Engineer: What is the target, and where is the site?

Analyst: It is a bacterial hydrogenase maturation protease, possibly just one domain. The site is mostly helical, with both hydrophobic and charged side chains. All structures and binding effects here are inferred by computation, not observed.

Engineer: The target sequence is: MTMRTLIAGFGNVLLSDDGFGVEVVKRLAGSALPAHVETMDVGIGGMDLVLRLMEGFEAIIVVDAVSRGESPGTLYCFAPDAADIHLGAGERIYPHFAEPTRSMKLASVLGYLPDNVTVVGCEPASCELGMSLTHAVDTAADRAVETICKMVGYAG

The starting 67-residue minibinder is: MVKLKEALKLLVEEFGDSPDEESFIKVLRKVVKKYRENGDEDDIEFLEDGPNFDEVYEEVKEYLKEN

This is the structural model for those sequences.
Amino acid sequence: MTMRTLIAGFGNVLLSDDGFGVEVVKRLAGSALPAHVETMDVGIGGMDLVLRLMEGFEAIIVVDAVSRGESPGTLYCFAPDAADIHLGAGERIYPHFAEPTRSMKLASVLGYLPDNVTVVGCEPASCELGMSLTHAVDTAADRAVETICKMVGYAG
Amino acid sequence: MVKLKEALKLLVEEFGDSPDEESFIKVLRKVVKKYRENGDEDDIEFLEDGPNFDEVYEEVKEYLKEN
């Protein structure tokens, strides 16, 4: 049984490694993904994610920079707490940017958040002003693409 | 299910970070419909019944202040 899956990339591409999620989704868009898998560049705009989820998905993979105090480029793969949709280990350094948690809570209230929620995160090295990933996170983005492709199946 | 007030707070917070007026109205309509259908509805259609975004947004904010 194929699950209609949305791969949603979050983050601000103007803040170096905070653009990780968007960059991973960009690389996935160049891959041969199964027909039931869609990608979305959410960036920092969460209301569009809520509207997109209203189309009816059975799974969502959230791709975002996640700081947990590990080495830069460390990948995380986890299901967030279902009772309280909480992503990341703390507040972002730049609190005026949108976070996935708020958008997913709203989708959940409306009944459009799938039961199958997975976060693919990466420990950032730098979120200073800058338009490209650091080397460690850039390398991790390729591994994140491979991981996600395995999770959703590779179209031949 | 969370209270209507919490759902509306989430919507206003999301609009503040992503000021897309059309999307705000679409999501608000879904929120109003959801809470009416749950049988705990009050007379809440007024939250979406302004002639333009500014009036609709003000109705939501006033509702949040009063409830």
């Amino acid at each position: 049984m194929t699950m209609r899956t949305l791969i949603a990339g979050f983050g601000n591409v103007l803040l170096s490694d905070d653009g990780f999620g968007v960059e991973v989704v960009k690389r996935l868009a160049g891959s041969a993904l199964p027909a039931h898998v869609e990608t979305m560049d959410v960036g920092i705009g969460g209301m569009d994610l809520v509207l997109r989820l209203m189309e009816g998905f059975e799974a969502i993979i959230v791709v975002d920079a996640v700081s947990r105090g590990e080495s830069p480029g460390t990948l995380y793969c986890f299901a967030p707490d279902a009772a309280d949709i909480h992503l990341g280990a703390g507040e972002r350094i730049y609190p005026h940017f949108a976070e996935p948690t708020r958008s997913m809570k709203l989708a959940s209230v409306l009944g459009y958040l799938p039961d199958n929620v997975t976060v693919v995160g990466c420990e950032p090295a730098s979120c200073e002003l800058g338009m490209s990933l650091t080397h460690a996170v850039d390398t991790a983005a390729d591994r994140a693409v491979e991981t996600i492709c395995k999770m959703v199946g590779y179209a031949g | 299910m969370v209270k209507l007030k919490e759902a509306l707070k989430l919507l206003v917070e999301e609009f503040g970070d992503s000021p897309d007026e059309e999307s705000f109205i679409k999501v608000l309509r879904k929120v109003v419909k959801k809470y009416r259908e749950n049988g705990d509805e009050d007379d809440i259609e007024f939250l979406e019944d302004g002639p333009n975004f500014d009036e609709v947004y003000e109705e939501v904010k006033e509702y949040l202040k009063e409830n």

Substitutions are always in the binder, and their contacts on the target. Round one makes p.Ser23Ala and p.Val27Ile in helix 2. Ser23 touches target Met47 and hydrogen-bonds to Asp48; Val27 meets Val50 and Leu51. Does binding improve?

Analyst: Yes, predicted binding improves, making this the working design. Ala23 gives up the hydrogen bond, while Ile27 additionally reaches target Met47 and Met54, probably filling this hydrophobic patch better.

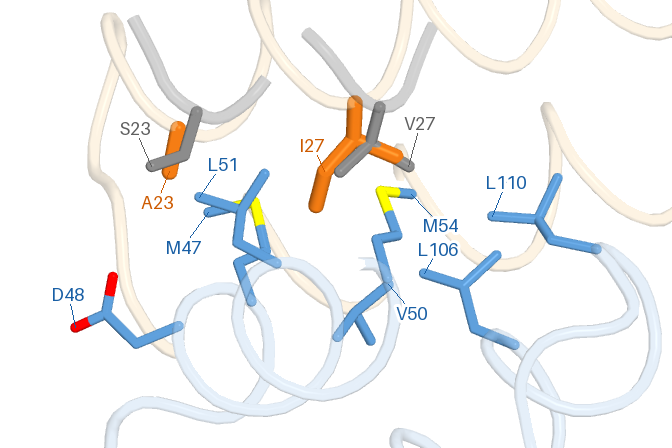
Substitutions p.Val27Ile and p.Ser23Ala by target Met47, Val50 and Leu51, with old side chains gray, new ones orange and target residues blue. In every panel, a dashed line is a polar contact in that particular model; only those that persist from model to model count as bonds in the text.

Engineer: In helix 1, Glu14 touches target Met47 and Ser103 and salt-bridges Arg102; Phe15 touches Met47. With p.Glu14Val and p.Phe15Tyr, should we expect improvement?

Analyst: Yes, improvement is expected, and both carry forward. Val14 contacts target Met47, Arg102 and Leu106; Tyr15 keeps Met47. Nonpolar packing may outweigh the lost salt bridge.

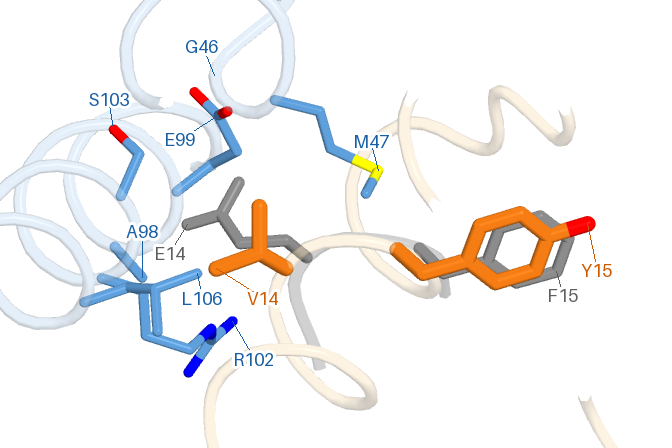
Substitutions p.Glu14Val and p.Phe15Tyr near target Met47, Arg102 and Leu106.

Engineer: Leu10 lies against target Lys105, Leu106 and Val109, loop residue Ser18 hydrogen-bonds to Ile44's backbone, Ala23 touches Met47, and Lys30 meets Met54. Do p.Leu10Asp, p.Ser18Val, p.Ala23Phe and p.Lys30Val tighten or loosen binding?

Analyst: Predicted binding is far looser, with no reliable placement. Burying aspartate against hydrophobic residues is one plausible cause.

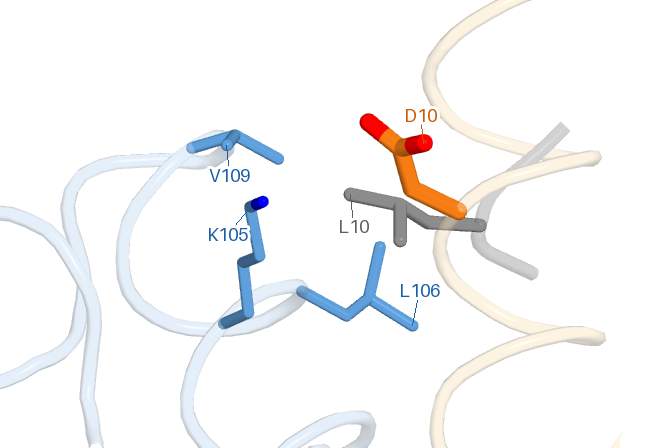
Substitution p.Leu10Asp, overlaid on the earlier pose, near target Lys105, Leu106 and Val109.

Engineer: What happens with p.Leu11Arg, p.Tyr15Phe, p.Ser18Leu and p.Ile27Leu? The old residues touch target Leu106, Met47, Ile44 and the Met47/Val50/Leu51 patch, respectively.

Analyst: Modelled binding gets much weaker, and the pose is uncertain. Arginine may suit Leu106 poorly, and leucine cannot replace serine's side-chain hydrogen bonding.

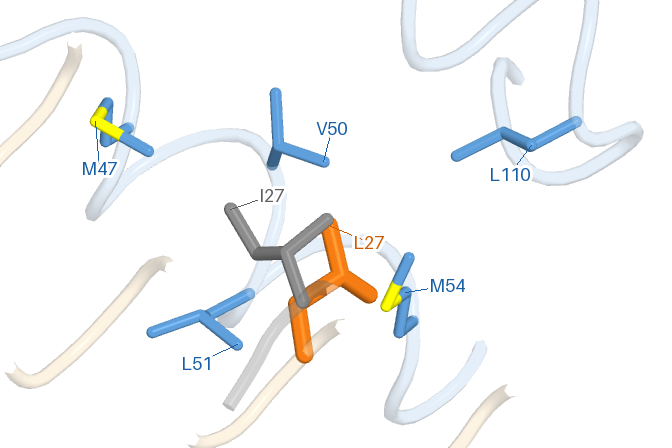
Substitution p.Ile27Leu, overlaid on the earlier pose, near target Met47, Val50 and Leu51.

Engineer: Val14 contacts target Met47, Arg102 and Leu106, and Ile27 covers that same patch. Do p.Val14Glu and p.Ile27Met make the binder less sticky?

Analyst: Yes, far less in the prediction, without a trustworthy pose. Compact, branched side chains may fit better than these flexible ones.

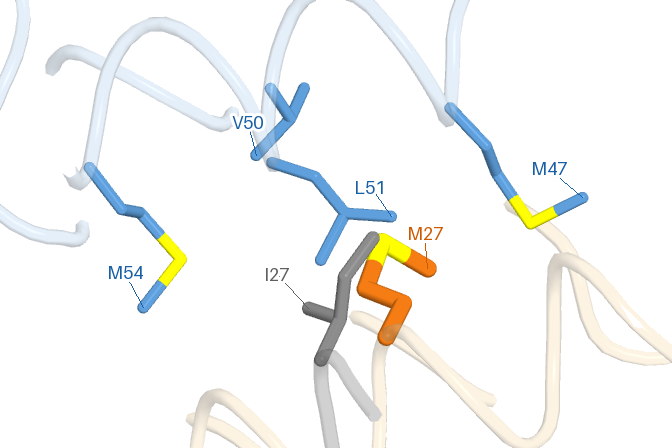
Substitution p.Ile27Met beside target Met47, Val50, Leu51 and Met54.

Engineer: Loop residue Val2 touches target Val109, and Ala23 touches Met47. Would p.Val2Lys with p.Ala23Tyr bind weaker or stronger?

Analyst: Weaker, the prediction says. Tyr23 adds target Asp48 and Leu51, but Lys2 has no stable partner, and binder Glu6 meets Val109 instead. Crowding or the lost valine could be responsible.

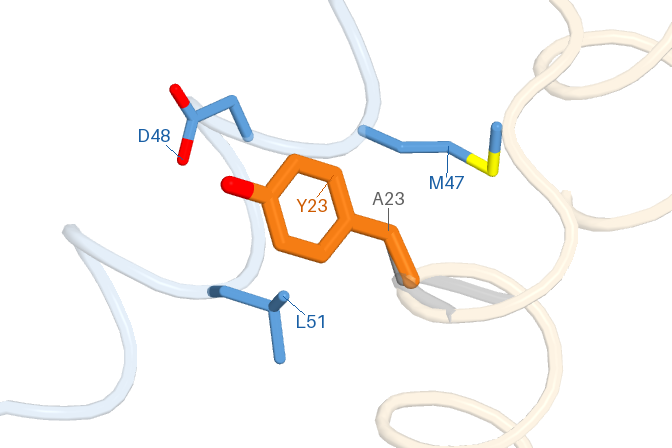
Substitution p.Ala23Tyr beside target Met47, Asp48 and Leu51.

Engineer: Leu10 meets target Lys105, Leu106 and Val109, Tyr15 and Ala23 meet Met47, and Lys34 hydrogen-bonds to Leu110's backbone. Do p.Leu10Ile, p.Tyr15Arg, p.Ala23Gly and p.Lys34Arg improve binding?

Analyst: No, predicted binding is on a par, so the working design stays. Ile10 keeps target Lys105 and Leu106, Arg15 keeps Met47, Gly23 only grazes it, and Arg34 bonds to Val109's backbone. Binder Glu13 takes over Asp17's salt bridge to target Arg102, perhaps offsetting losses such as Ser18's hydrogen bond.

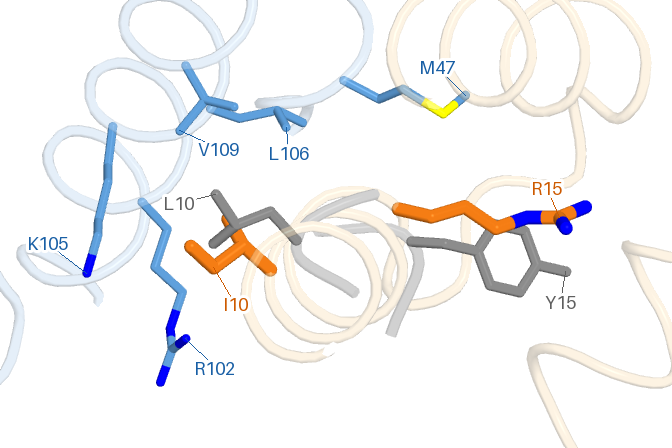
Substitutions p.Leu10Ile and p.Tyr15Arg near target Met47, Lys105 and Leu106.

Engineer: Tyr15 rests on target Met47, and Asp17 pairs with Arg102. Should p.Tyr15Trp and p.Asp17Arg help?

Analyst: No, expect a steep decline, with no dependable pose. Arg17 would face another positive charge, which probably repels it.

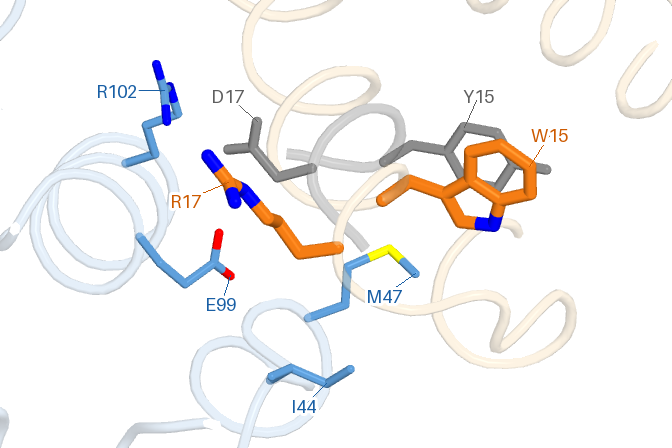
Substitutions p.Asp17Arg and p.Tyr15Trp near target Met47, Glu99 and Arg102.

Engineer: Leu10 contacts target Lys105, Leu106 and Val109; Phe24 contacts Met47. With p.Leu10Lys and p.Phe24Tyr, is binding tighter or looser?

Analyst: Far looser as modelled, with placement unresolved. Position 10 seems to prefer hydrocarbon to either charge, though Tyr24 may contribute.

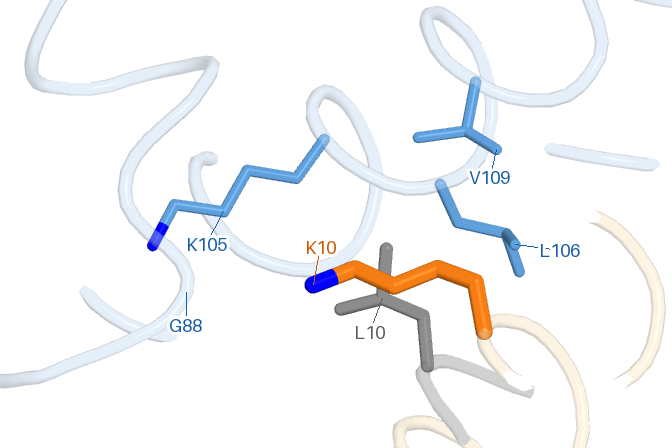
Substitution p.Leu10Lys near target Lys105, Leu106 and Val109.

Engineer: Tyr15 and Phe24 both touch target Met47. What happens with p.Tyr15Ile and p.Phe24Trp?

Analyst: Predicted binding weakens sharply. Ile15 retains target Met47, but Trp24 hardly reaches it, and binder Asp17 and Ser18 lose their polar bonds. The altered shapes may shift the binder.

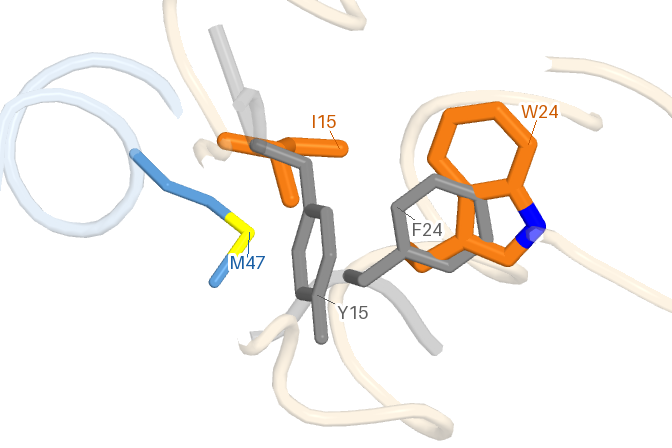
Substitutions p.Tyr15Ile and p.Phe24Trp around target Met47.

Engineer: Val2 meets target Val109; Ile27 meets Met47, Val50 and Leu51. Do p.Val2Met and p.Ile27Phe reduce stickiness?

Analyst: Yes, greatly in the prediction, and no convincing pose emerges. A ring may be too bulky at position 27.

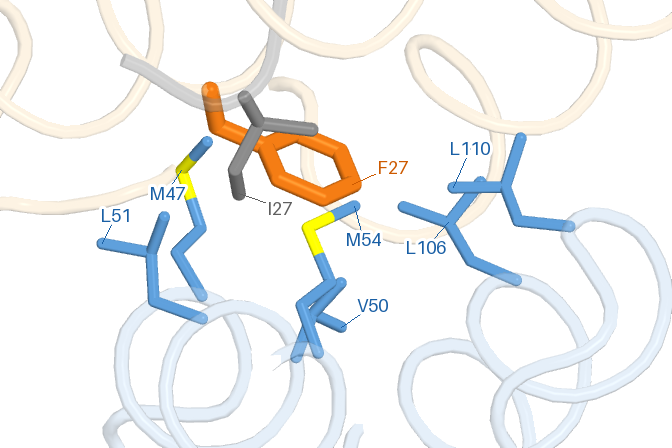
Substitution p.Ile27Phe, overlaid on the earlier pose, near target Met47, Val50 and Leu51.

Engineer: Loop residue Asp20 sits near target Asp48, Lys30 touches Met54, Val31 touches Leu110, and binder Phe46 in helix 3 has no steady partner. Would p.Asp20Asn, p.Lys30Ile, p.Val31Met and p.Phe46Gln bind weaker or stronger?

Analyst: Stronger, by prediction, and all four enter the working design. Asn20 removes a like-charge pairing, Ile30 and Met31 keep their hydrophobic partners, and Gln46 makes no steady contact. Reduced repulsion and better packing are plausible, but neither is isolated.

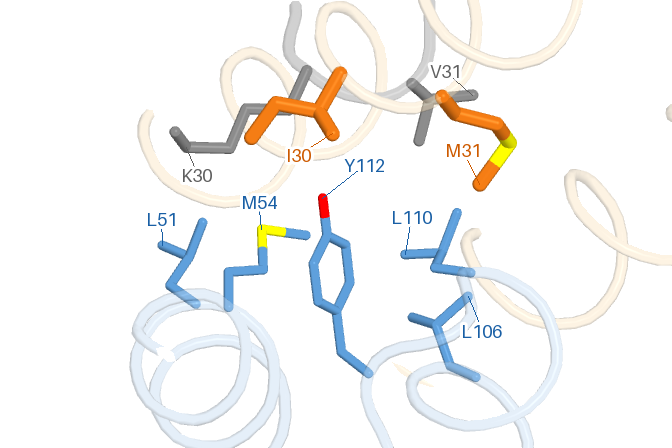
Substitutions p.Lys30Ile and p.Val31Met near target Met54 and Leu110.

Engineer: Glu6 brushes target Leu87, Ala7 and Leu11 brush Leu106, and Ile30 rests on Met54. Do p.Glu6Ser, p.Ala7Pro, p.Leu11Ile and p.Ile30Leu improve binding?

Analyst: No, computed binding declines steeply, leaving the pose doubtful. Those mostly light contacts explain little; proline may disrupt helix 1.

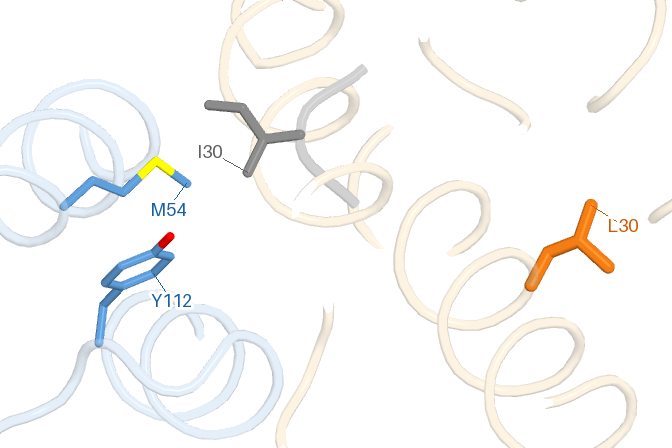
Substitution p.Ile30Leu, overlaid on the earlier pose, near target Met54 and Tyr112.

Engineer: Val14 contacts target Gly46, Met47, Arg102 and Leu106; Lys34 touches Leu110 and Tyr112. Should p.Val14Glu and p.Lys34Arg help?

Analyst: No, expect a large decline. Glu14 bonds to target Arg102 and Ser103 but loses Leu106 and approaches negative Glu99. Arg34 keeps the backbone bond to Leu110 without the packing. Since round seven tolerates Arg34, glutamate is the likelier cause.

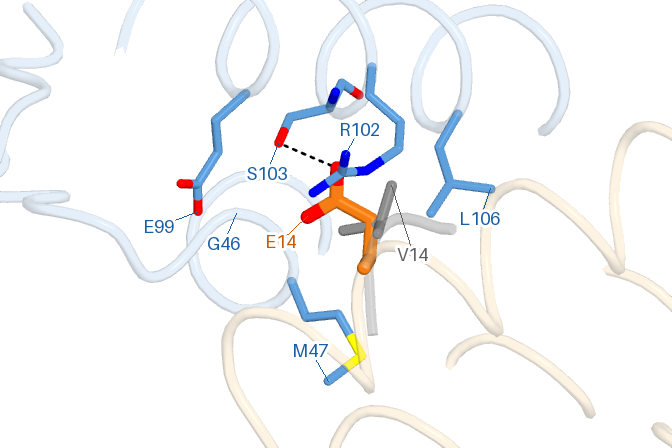
Substitution p.Val14Glu near target Glu99, Arg102, Ser103 and Leu106.

Engineer: Ile30 touches target Met54, and Met31 touches Leu110. Do p.Ile30Thr and p.Met31Leu tighten or loosen binding?

Analyst: Neither; predicted binding is about equal, so the working design stands. Both contacts persist, and Thr30 also reaches target Leu110, although binder Lys34 loses its hydrogen bond. This end appears to allow some variation.

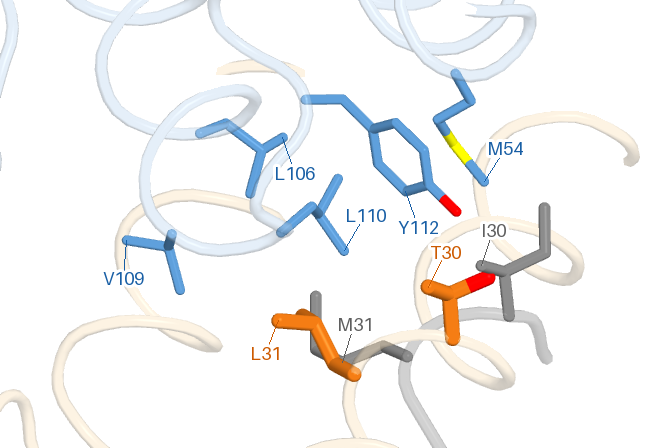
Substitutions p.Ile30Thr and p.Met31Leu near target Met54 and Leu110.

Engineer: Glu13 grazes target Arg102, Val14 sits among Gly46, Met47, Arg102 and Leu106, Asp17 salt-bridges Arg102, and Pro19 grazes Met47. What happens with p.Glu13Leu, p.Val14Ala, p.Asp17Glu and p.Pro19Gly?

Analyst: Modelled binding gets much weaker. Leu13 finds target Ile93 and Pro95, but Ala14 keeps only Met47, Glu17 loses the salt bridge, and Gly19 has no stable contact. Binder Ser18 also leaves target Ile44, suggesting this region slips.

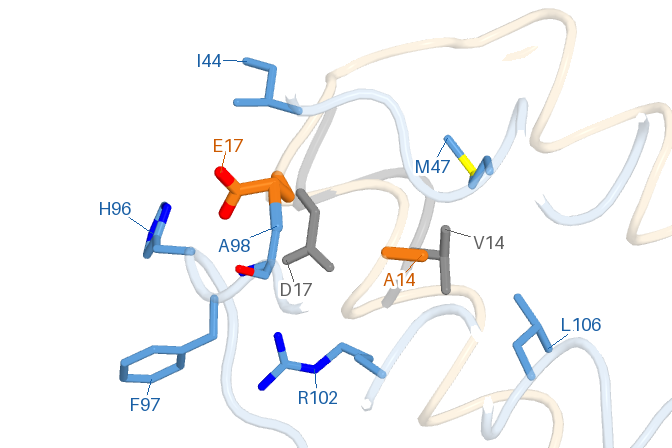
Substitutions p.Val14Ala and p.Asp17Glu near target Ile44, Met47 and Arg102.

Engineer: Glu6 and Tyr35 brush target Leu87 and Val109, while Ala23 and Met31 rest on Met47 and Leu110. Do p.Glu6Arg, p.Ala23Glu, p.Met31Tyr and p.Tyr35Trp make it less sticky?

Analyst: Yes, far less by prediction, with no credible pose. Glu23 may be repelled by target Asp48, and the larger rings may crowd the interface.

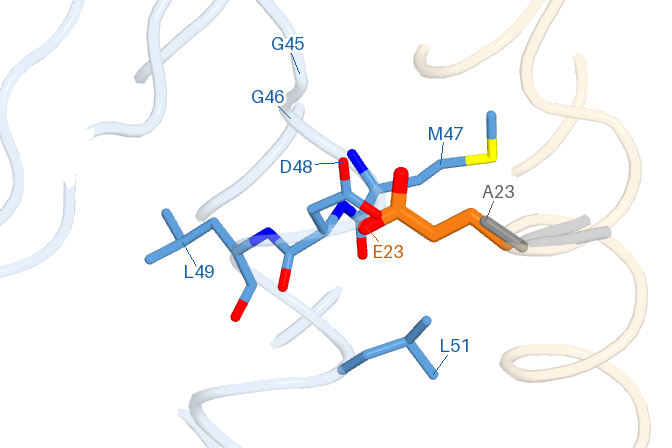
Substitution p.Ala23Glu, overlaid on the earlier pose, near target Met47 and Asp48.

Engineer: Which design is best overall?

Analyst: Round twelve's, which also carries the substitutions from rounds one and two. Its modelled interface is confident, and its predicted binding far exceeds the start's. Its sequence is: MVKLKEALKLLVEVYGDSPNEEAFIKILRIMVKKYRENGDEDDIEQLEDGPNFDEVYEEVKEYLKEN

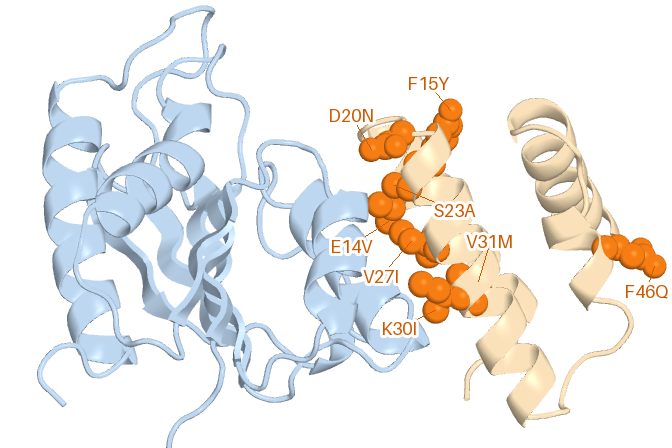
The final complex, with the target pale blue, the binder pale orange and side chains differing from the start as orange spheres.

Engineer: What does this target want from a binder?

Analyst: The predictions favor hydrophobic coverage, though grouped substitutions leave individual effects uncertain. They favor binder Val14 between target Met47 and Leu106, Ile27 against Met47, Val50 and Leu51, and leucine or isoleucine at 10 against Leu106. Binder Tyr15 and a small residue at 23 flank target Met47, while Val2 covers Val109. Binder positions 30 and 31 suit moderately sized, uncharged side chains against target Met54 and Leu110.

At the edges, they favor an acid such as binder Asp17 for target Arg102, binder Ser18 and Lys34 for backbone hydrogen bonds, and neutral Asn20 near target Asp48. They disfavor charge at binder positions 10 and 14, bulky rings at 23 and 27, replacing Phe24, proline within helix 1, and like charges facing target Asp48 or Arg102.